A binder for this site has to solve two chemical problems at once. The target, a HEAT repeat domain-containing protein from a Betaproteobacteria bacterium, offers an extended, acidic N-terminal segment whose backbone needs hydrogen-bond partners. Beside it lies a helical face where hydrophobic side chains are bordered by lysines. The binder is a nanobody, numbered sequentially along its chain rather than by an antibody scheme. All structures and outcomes here are computed, so each statement about binding is a prediction from a modelled interface, not a measurement.

Target sequence: MESEETLRWPTNLDRPAIEQRIAQARAIAEKNGWQELVPLLSGLEGKPAAEIAKKVMAALDWLQTQPEQRQFALQLQMVALNLKNLKK

Starting nanobody: QVQLVESGGGLVQAGGSLRLSCAASGFTLSDYDVWWYRQAPGKEREWVAAIMGDDGSTWYADSVKGRFTISRDNAKNTVYLQMNSLKPEDTAVYYCNVLVPVGGGTVKQYWGQGTQVTVSA

This is the structural model for those sequences.
Amino acid sequence: MESEETLRWPTNLDRPAIEQRIAQARAIAEKNGWQELVPLLSGLEGKPAAEIAKKVMAALDWLQTQPEQRQFALQLQMVALNLKNLKK
Amino acid sequence: QVQLVESGGGLVQAGGSLRLSCAASGFTLSDYDVWWYRQAPGKEREWVAAIMGDDGSTWYADSVKGRFTISRDNAKNTVYLQMNSLKPEDTAVYYCNVLVPVGGGTVKQYWGQGTQVTVSA
């Protein structure tokens, strides 16, 4: 019940699609005035998946200082999930 | 089917240690990222630590780095959170969380029932 939830998230994104999702997350951070997130989510095009993961996880850590951030954190978890497509 | 069960919570004095377990059934836990979250009264759930299914890399929130260690025992299909140097601020219900892709642009999100950690001053 509360232990299971079905979400509609793409899980087969390629590199351009992942980079677009990161850009979308960066735009949300800019709109909300989360200036600490913008550099973490910038300049990641073409970077190794491990470098992108490091930045995504740093963004998740920073989000804990903000109220009501679970939905944005889920977006970042979704990016982390799709990064596995780049490691193969 | 898929089930996550946390255990190992309890009451401990500041400076103490606890080890939490997240045992999985119905799937192979090492194939997936396992996230620990916690929720203090009146607050939203917050991320604490994660262990990645693909390469076993570990990640920690700054508030717990150096004090908490996440690990995995694949033979027991279990992930652990070793919590050292506990502070009253660590008081929360601790949850493990897994996202399981099931095809068609669909992900199943699983939470355990949670285990209470209480750190007294």
């Amino acid at each position: 019940m509360e232990s299971e939830e079905t979400l509609r998230w793409p899980t087969n994104l390629d590199r351009p699609a992942i980079e677009q999702r990161i850009a979308q997350a960066r735009a949300i951070a800019e709109k909300n005035g989360w200036q600490e997130l913008v550099p973490l989510l910038s300049g990641l095009e073409g970077k190794p998946a491990a470098e992108i993961a490091k930045k995504v996880m740093a963004a998740l850590d920073w989000l804990q200082t903000q109220p009501e951030q679970r939905q944005f954190a889920l977006q970042l978890q979704m990016v982390a999930l799709n990064l596995k497509n780049l490691k193969k | 089917q898929v089930q996550l069960v946390e255990s190992g919570g309890g009451l401990v004095q500041a400076g103490g240690s606890l080890r939490l377990s997240c045992a999985a059934s119905g799937f192979t836990l090492s194939d997936y990222d396992v996230w620990w979250y916690r929720q203090a009264p009146g607050k939203e759930r917050e991320w604490v630590a994660a262990i990645m299914g693909d390469d076993g890399s570990t990640w920690y929130a700054d508030s717990v780095k150096g004090r908490f260690t996440i690990s995995r025992d694949n033979a027991k299909n279990t992930v652990y959170l070793q919590m050292n140097s506990l502070k009253p601020e660590d008081t929360a219900v601790y949850y493990c969380n897994v996202l399981v892709p099931v095809g068609g642009g669909t992900v199943k999100q699983y939470w355990g029932q949670g285990t209470q950690v209480t750190v007294s001053a």

In the starting model, the binder's CDR3 and the adjoining W111 pair backbone to backbone with target S3, E5, L7 and W9. Binder W35, W47 and W59 gather around target M57, while binder D33, D54 and D55 form salt bridges at target K84 and K87. Each step is compared with the baseline, the best design up to that point.

## Step 1: T106I

T106I, in CDR3, is computed to be favorable and becomes the baseline. Both threonine and isoleucine only graze target T6, L7, R8 and W9, so the contacts do not explain the gain. Isoleucine keeps the β-branching that suits a strand and may bury a little more nonpolar surface.

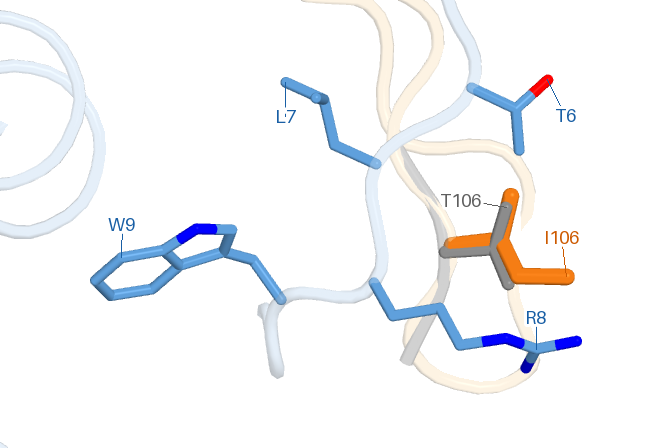
T106I beside target T6, L7, R8 and W9, with the old side chain gray, the new one orange and target residues blue. Here and below, any dashes link polar atoms that lie close in one sampled model; the text follows the consensus of the predictions, so the two can differ.

## Step 2: D54G and G103N

Together, D54G in CDR2 and G103N in CDR3 are predicted to be severely damaging, and the baseline stays. Binder D54 forms salt bridges with target K84 and K87, which glycine cannot do, whereas G103 has no consistent contact to lose. The variant yields no reliable complex, and this pair alone cannot show which change is responsible.

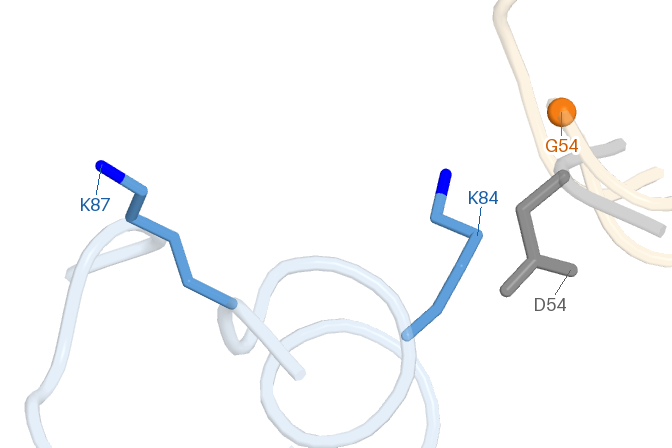
D54G with target K84 and K87.

## Step 3: G105S and Q109S

With G105S and Q109S in CDR3, the modelled interaction gets stronger, and both are kept. Each position retains its backbone bond, to target W9 and E5 respectively. S109 gives up glutamine's side-chain hydrogen bonds to target E5 and R70 but packs against E5 and L7. Binder V107 gains packing on target L7 and W9, although some helical contacts, including binder N97 to target Q77, disappear. The strands may sit more snugly, but neither serine can be credited alone.

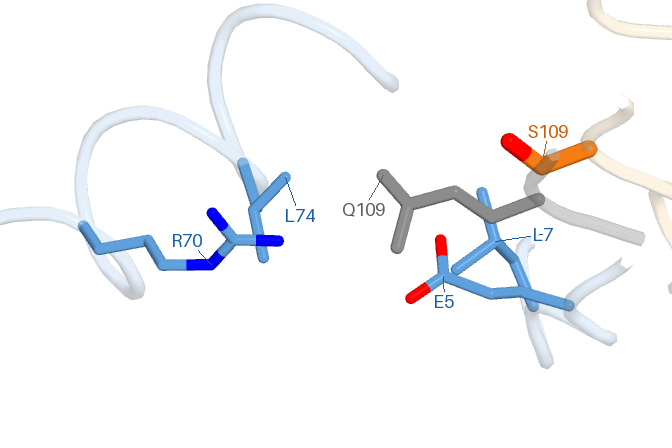
Q109S among target E5, L7, R70 and L74.

## Step 4: W59I, L99I and S109Y

W59I in CDR2, with L99I and S109Y in CDR3, is expected to hurt badly and is set aside. No dependable pose emerges. In the baseline, binder W59 covers target A53, K54 and M57, L99 rests on W9, and S109 lies against E5 and L7. Shrinking the first, reshaping the second or enlarging the third could each spoil the fit.

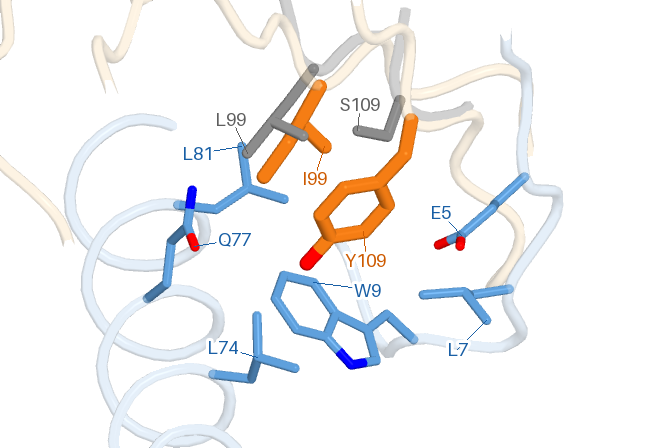
S109Y and L99I near target E5, L7, W9, Q77 and L81.

## Step 5: L99V and K108Y

The CDR3 pair L99V and K108Y is computed to be highly unfavorable, so neither is adopted. Valine has less reach than the leucine touching target W9, and tyrosine lacks the charge with which binder K108 bridges to target E4 while hydrogen-bonding to T6. Either could matter, but the complex is too uncertain to tell.

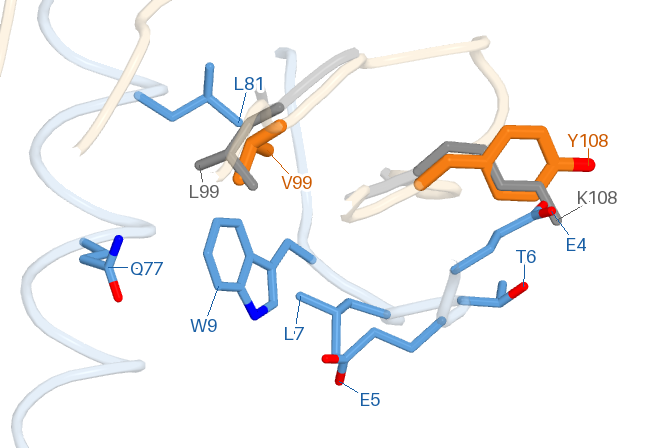
K108Y and L99V near target E4, T6, W9 and L81.

## Step 6: D33A, D54R and L99I

When D33A in CDR1 joins D54R and L99I, the modelled interaction gets far weaker, and the variant is dropped without a credible pose. Binder D33 and D54 normally pair with target K84 and K87. Removing both acids and adding an arginine plausibly introduces repulsion, though the altered shape at binder position 99, next to target W9, may also contribute.

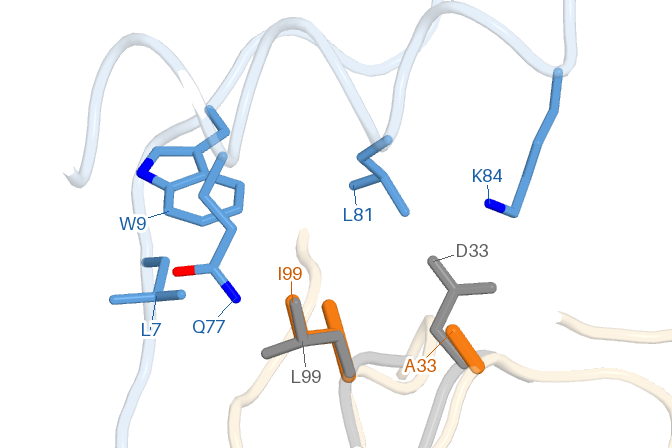
L99I and D33A overlaid on the baseline pose, near target W9, L81 and K84.

## Step 7: Y32N, G103N and G104D

Y32N in CDR1, with G103N and G104D in CDR3, is predicted to be advantageous, and all three enter the baseline. None of the old residues holds a lasting contact, nor does N32. Now the backbones of binder N103 and D104 hydrogen-bond to target T11, and D104 also packs on and hydrogen-bonds to N12. Binder L99 gains packing on target L81.

Extending the pairing along the target's N-terminal segment is a likely explanation, though no substitution is isolated. G103N is evidently acceptable here, which shifts suspicion in step 2 toward D54G.

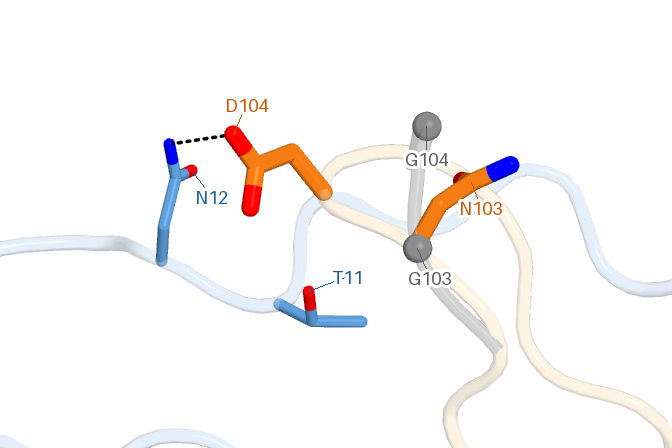
G104D and G103N beside target T11 and N12.

## Step 8: N103K

N103K is predicted to be tolerated, with no clear gain, so asparagine stays. The bond to target T11 comes from the binder's backbone and survives the swap. Neighboring D104 loses its hydrogen bond to target N12 at no evident cost.

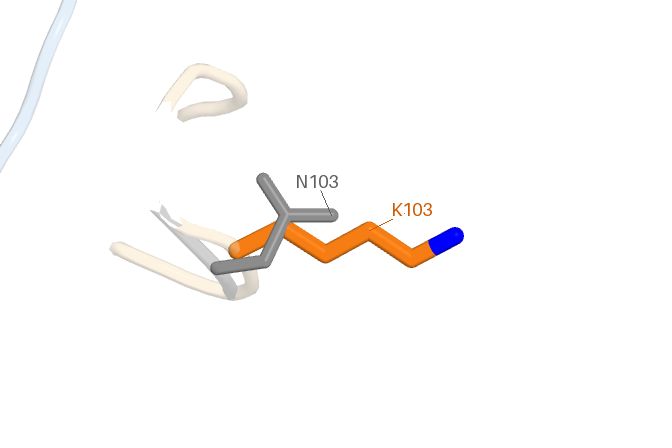
N103K, with no target residue near enough to be drawn.

## Step 9: S109N

S109N is expected to hurt, and serine is retained. Asparagine preserves the backbone bond and packing, and even adds a hydrogen bond to target E5. However, binder L99 and V107 both lose their packing on target L81. The larger residue may nudge CDR3 away from the helix, a reminder that a new hydrogen bond can come at a price elsewhere.

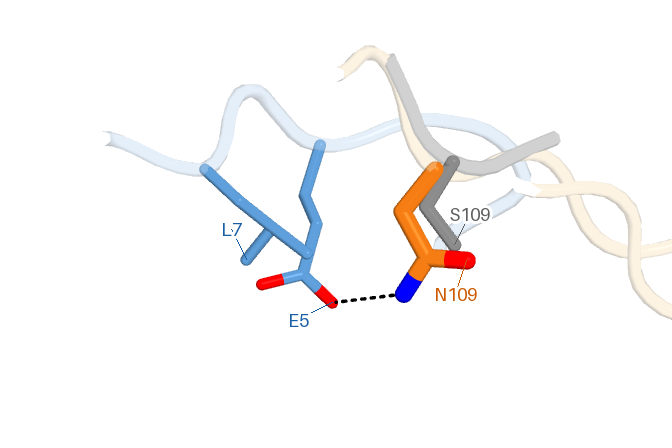
S109N against target E5 and L7.

## Step 10: D104L, S109K and Y110R

Combining D104L, S109K and Y110R in CDR3 is computed to be very unfavorable, leaving the baseline unchanged. These replace the binder residues that meet target T11 and N12, E5 and L7, and E4, respectively. Positive charges might seem suited to the glutamates, but long side chains also need room. With no trustworthy pose, the cause remains open.

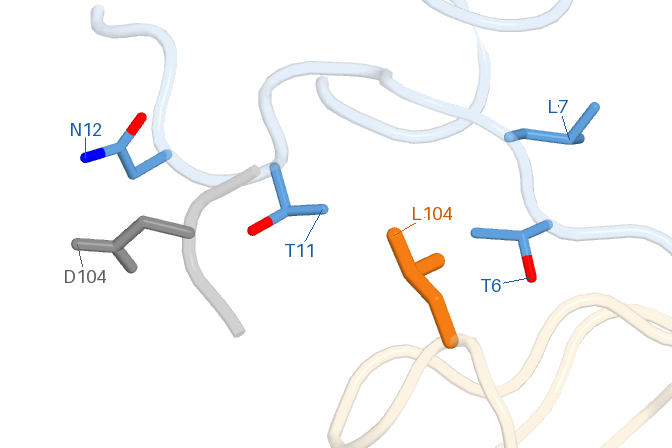
D104L overlaid on the baseline pose, with target T6, L7, T11 and N12.

## Step 11: D54Y, W59I and N103Y

D54Y, W59I and N103Y together are predicted to be heavily damaging and are discarded. Binder D54 loses the charge that pairs with target K87, position 59 loses the broad ring lying over A53, K54 and M57, and a bulky ring arrives near T11. No convincing complex forms in the model. W59I recurs from step 4, which makes it suspect, but it never appears alone.

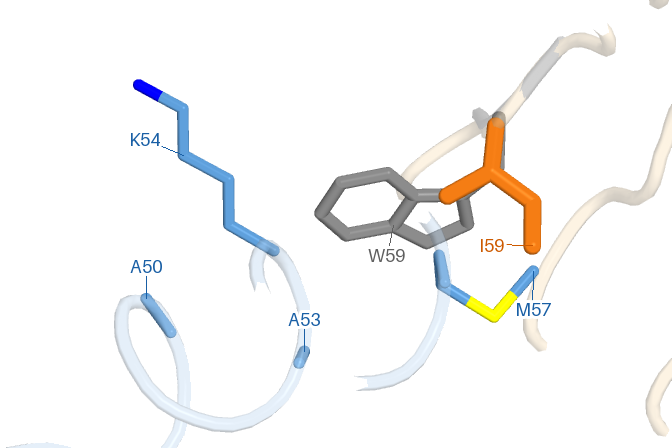
W59I overlaid on the baseline pose, with target A50, A53, K54 and M57.

## Step 12: D31Q

D31Q, in CDR1, is computed to be neutral and is not carried forward. The aspartate only brushes target K84, and glutamine finds no regular partner. Binder I106 gains a backbone bond with target W9, without a noticeable benefit. This peripheral acid seems to contribute little.

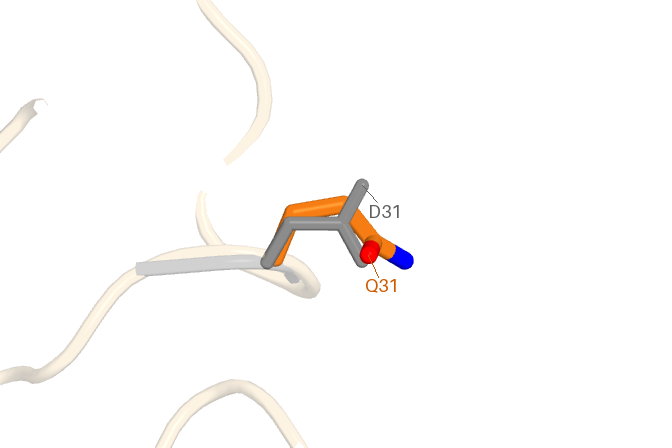
D31Q, with no target residue within drawing range.

## Step 13: D104T

After D104T, the modelled interaction is about as strong as before, and aspartate remains. Threonine keeps the backbone pairing with target T11 and the packing on N12, while the other hydrogen bonds to those residues go. Binder I106 again picks up a backbone bond to target W9. The negative charge at 104 appears dispensable.

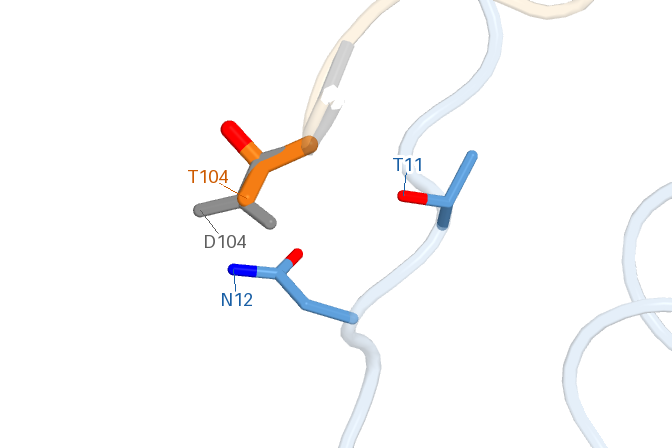
D104T beside target T11 and N12.

## Step 14: S105G and K108H

S105G with K108H is computed to be unfavorable, so the baseline holds. Glycine still pairs with target W9, but histidine merely packs on T6, giving up lysine's hydrogen bond there and its salt bridge to E4. Binder D33, L99 and N103 also lose contacts with target K84, L81 and T11. Lost charge pairing and a more flexible backbone are both plausible causes.

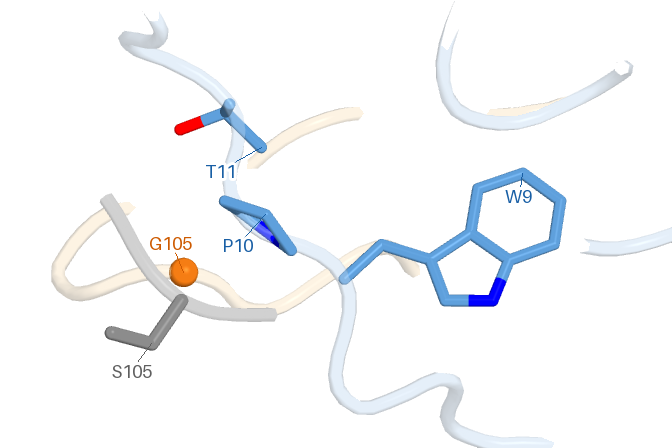
S105G near target W9, P10 and T11.

## Step 15: D104H

D104H is expected to make little difference and is not adopted. Like threonine, histidine keeps the backbone pairing with target T11 and packs on N12, without aspartate's additional hydrogen bonds. Quite different polar side chains fit, suggesting that backbone placement matters most here.

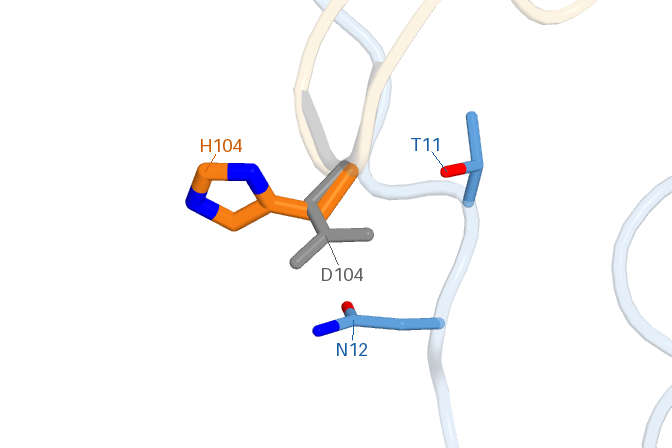
D104H next to target T11 and N12.

## Step 16: D54L and S105K

D54L with S105K is predicted to be tolerated but no better, and the baseline stands. K105 maintains the backbone bond to target W9. L54 trades the salt bridge for packing on target A49, L83, K84 and K87, plus a backbone hydrogen bond to K87. Binder D33 and D55 lose their salt bridges too, while D31 gains a backbone bond to target K84. Nonpolar packing, including on the lysine stems, apparently compensates for the lost charge pairs.

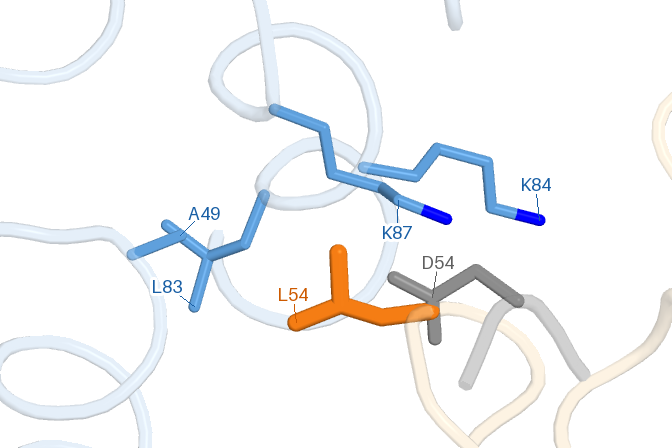
D54L among target A49, L83, K84 and K87.

## What the target asks of a binder

The best design is the baseline from step 7, carrying Y32N, G103N, G104D, G105S, T106I and Q109S. It is predicted to bind far more strongly than the start, with a confidently modelled interface.

Final nanobody: QVQLVESGGGLVQAGGSLRLSCAASGFTLSDNDVWWYRQAPGKEREWVAAIMGDDGSTWYADSVKGRFTISRDNAKNTVYLQMNSLKPEDTAVYYCNVLVPVNDSIVKSYWGQGTQVTVSA

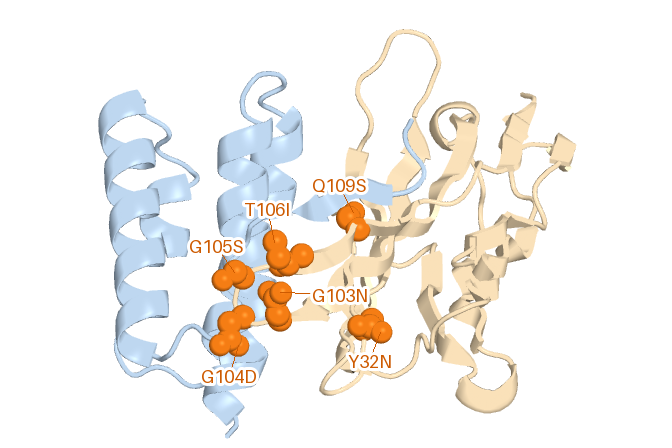
The whole final complex, with the target pale blue, the binder pale orange and the side chains that differ from the start as orange spheres.

The predictions favor a binder whose backbone pairs with the target from S3 to T11, through binder positions 111, 109, 107, 105 and 104. Along this stretch they favor isoleucine at 106, a small serine at 109, and lysine at 108 facing target E4. Positions 103 to 105 accept several polar side chains.

On the helical face, the favored design keeps binder W35, W47 and W59 around target M57, and L99 and V107 against target L81. Binder D33, D54 and D55 complement target K84 and K87, although leucine packing at 54 offers a comparable predicted solution.

The predictions argue against enlarging S109 or loosening the packing on target L81. They also counsel caution over replacing binder W59, L99 or K108, or placing glycine, arginine or tyrosine at 54, though that evidence comes only from combined substitutions.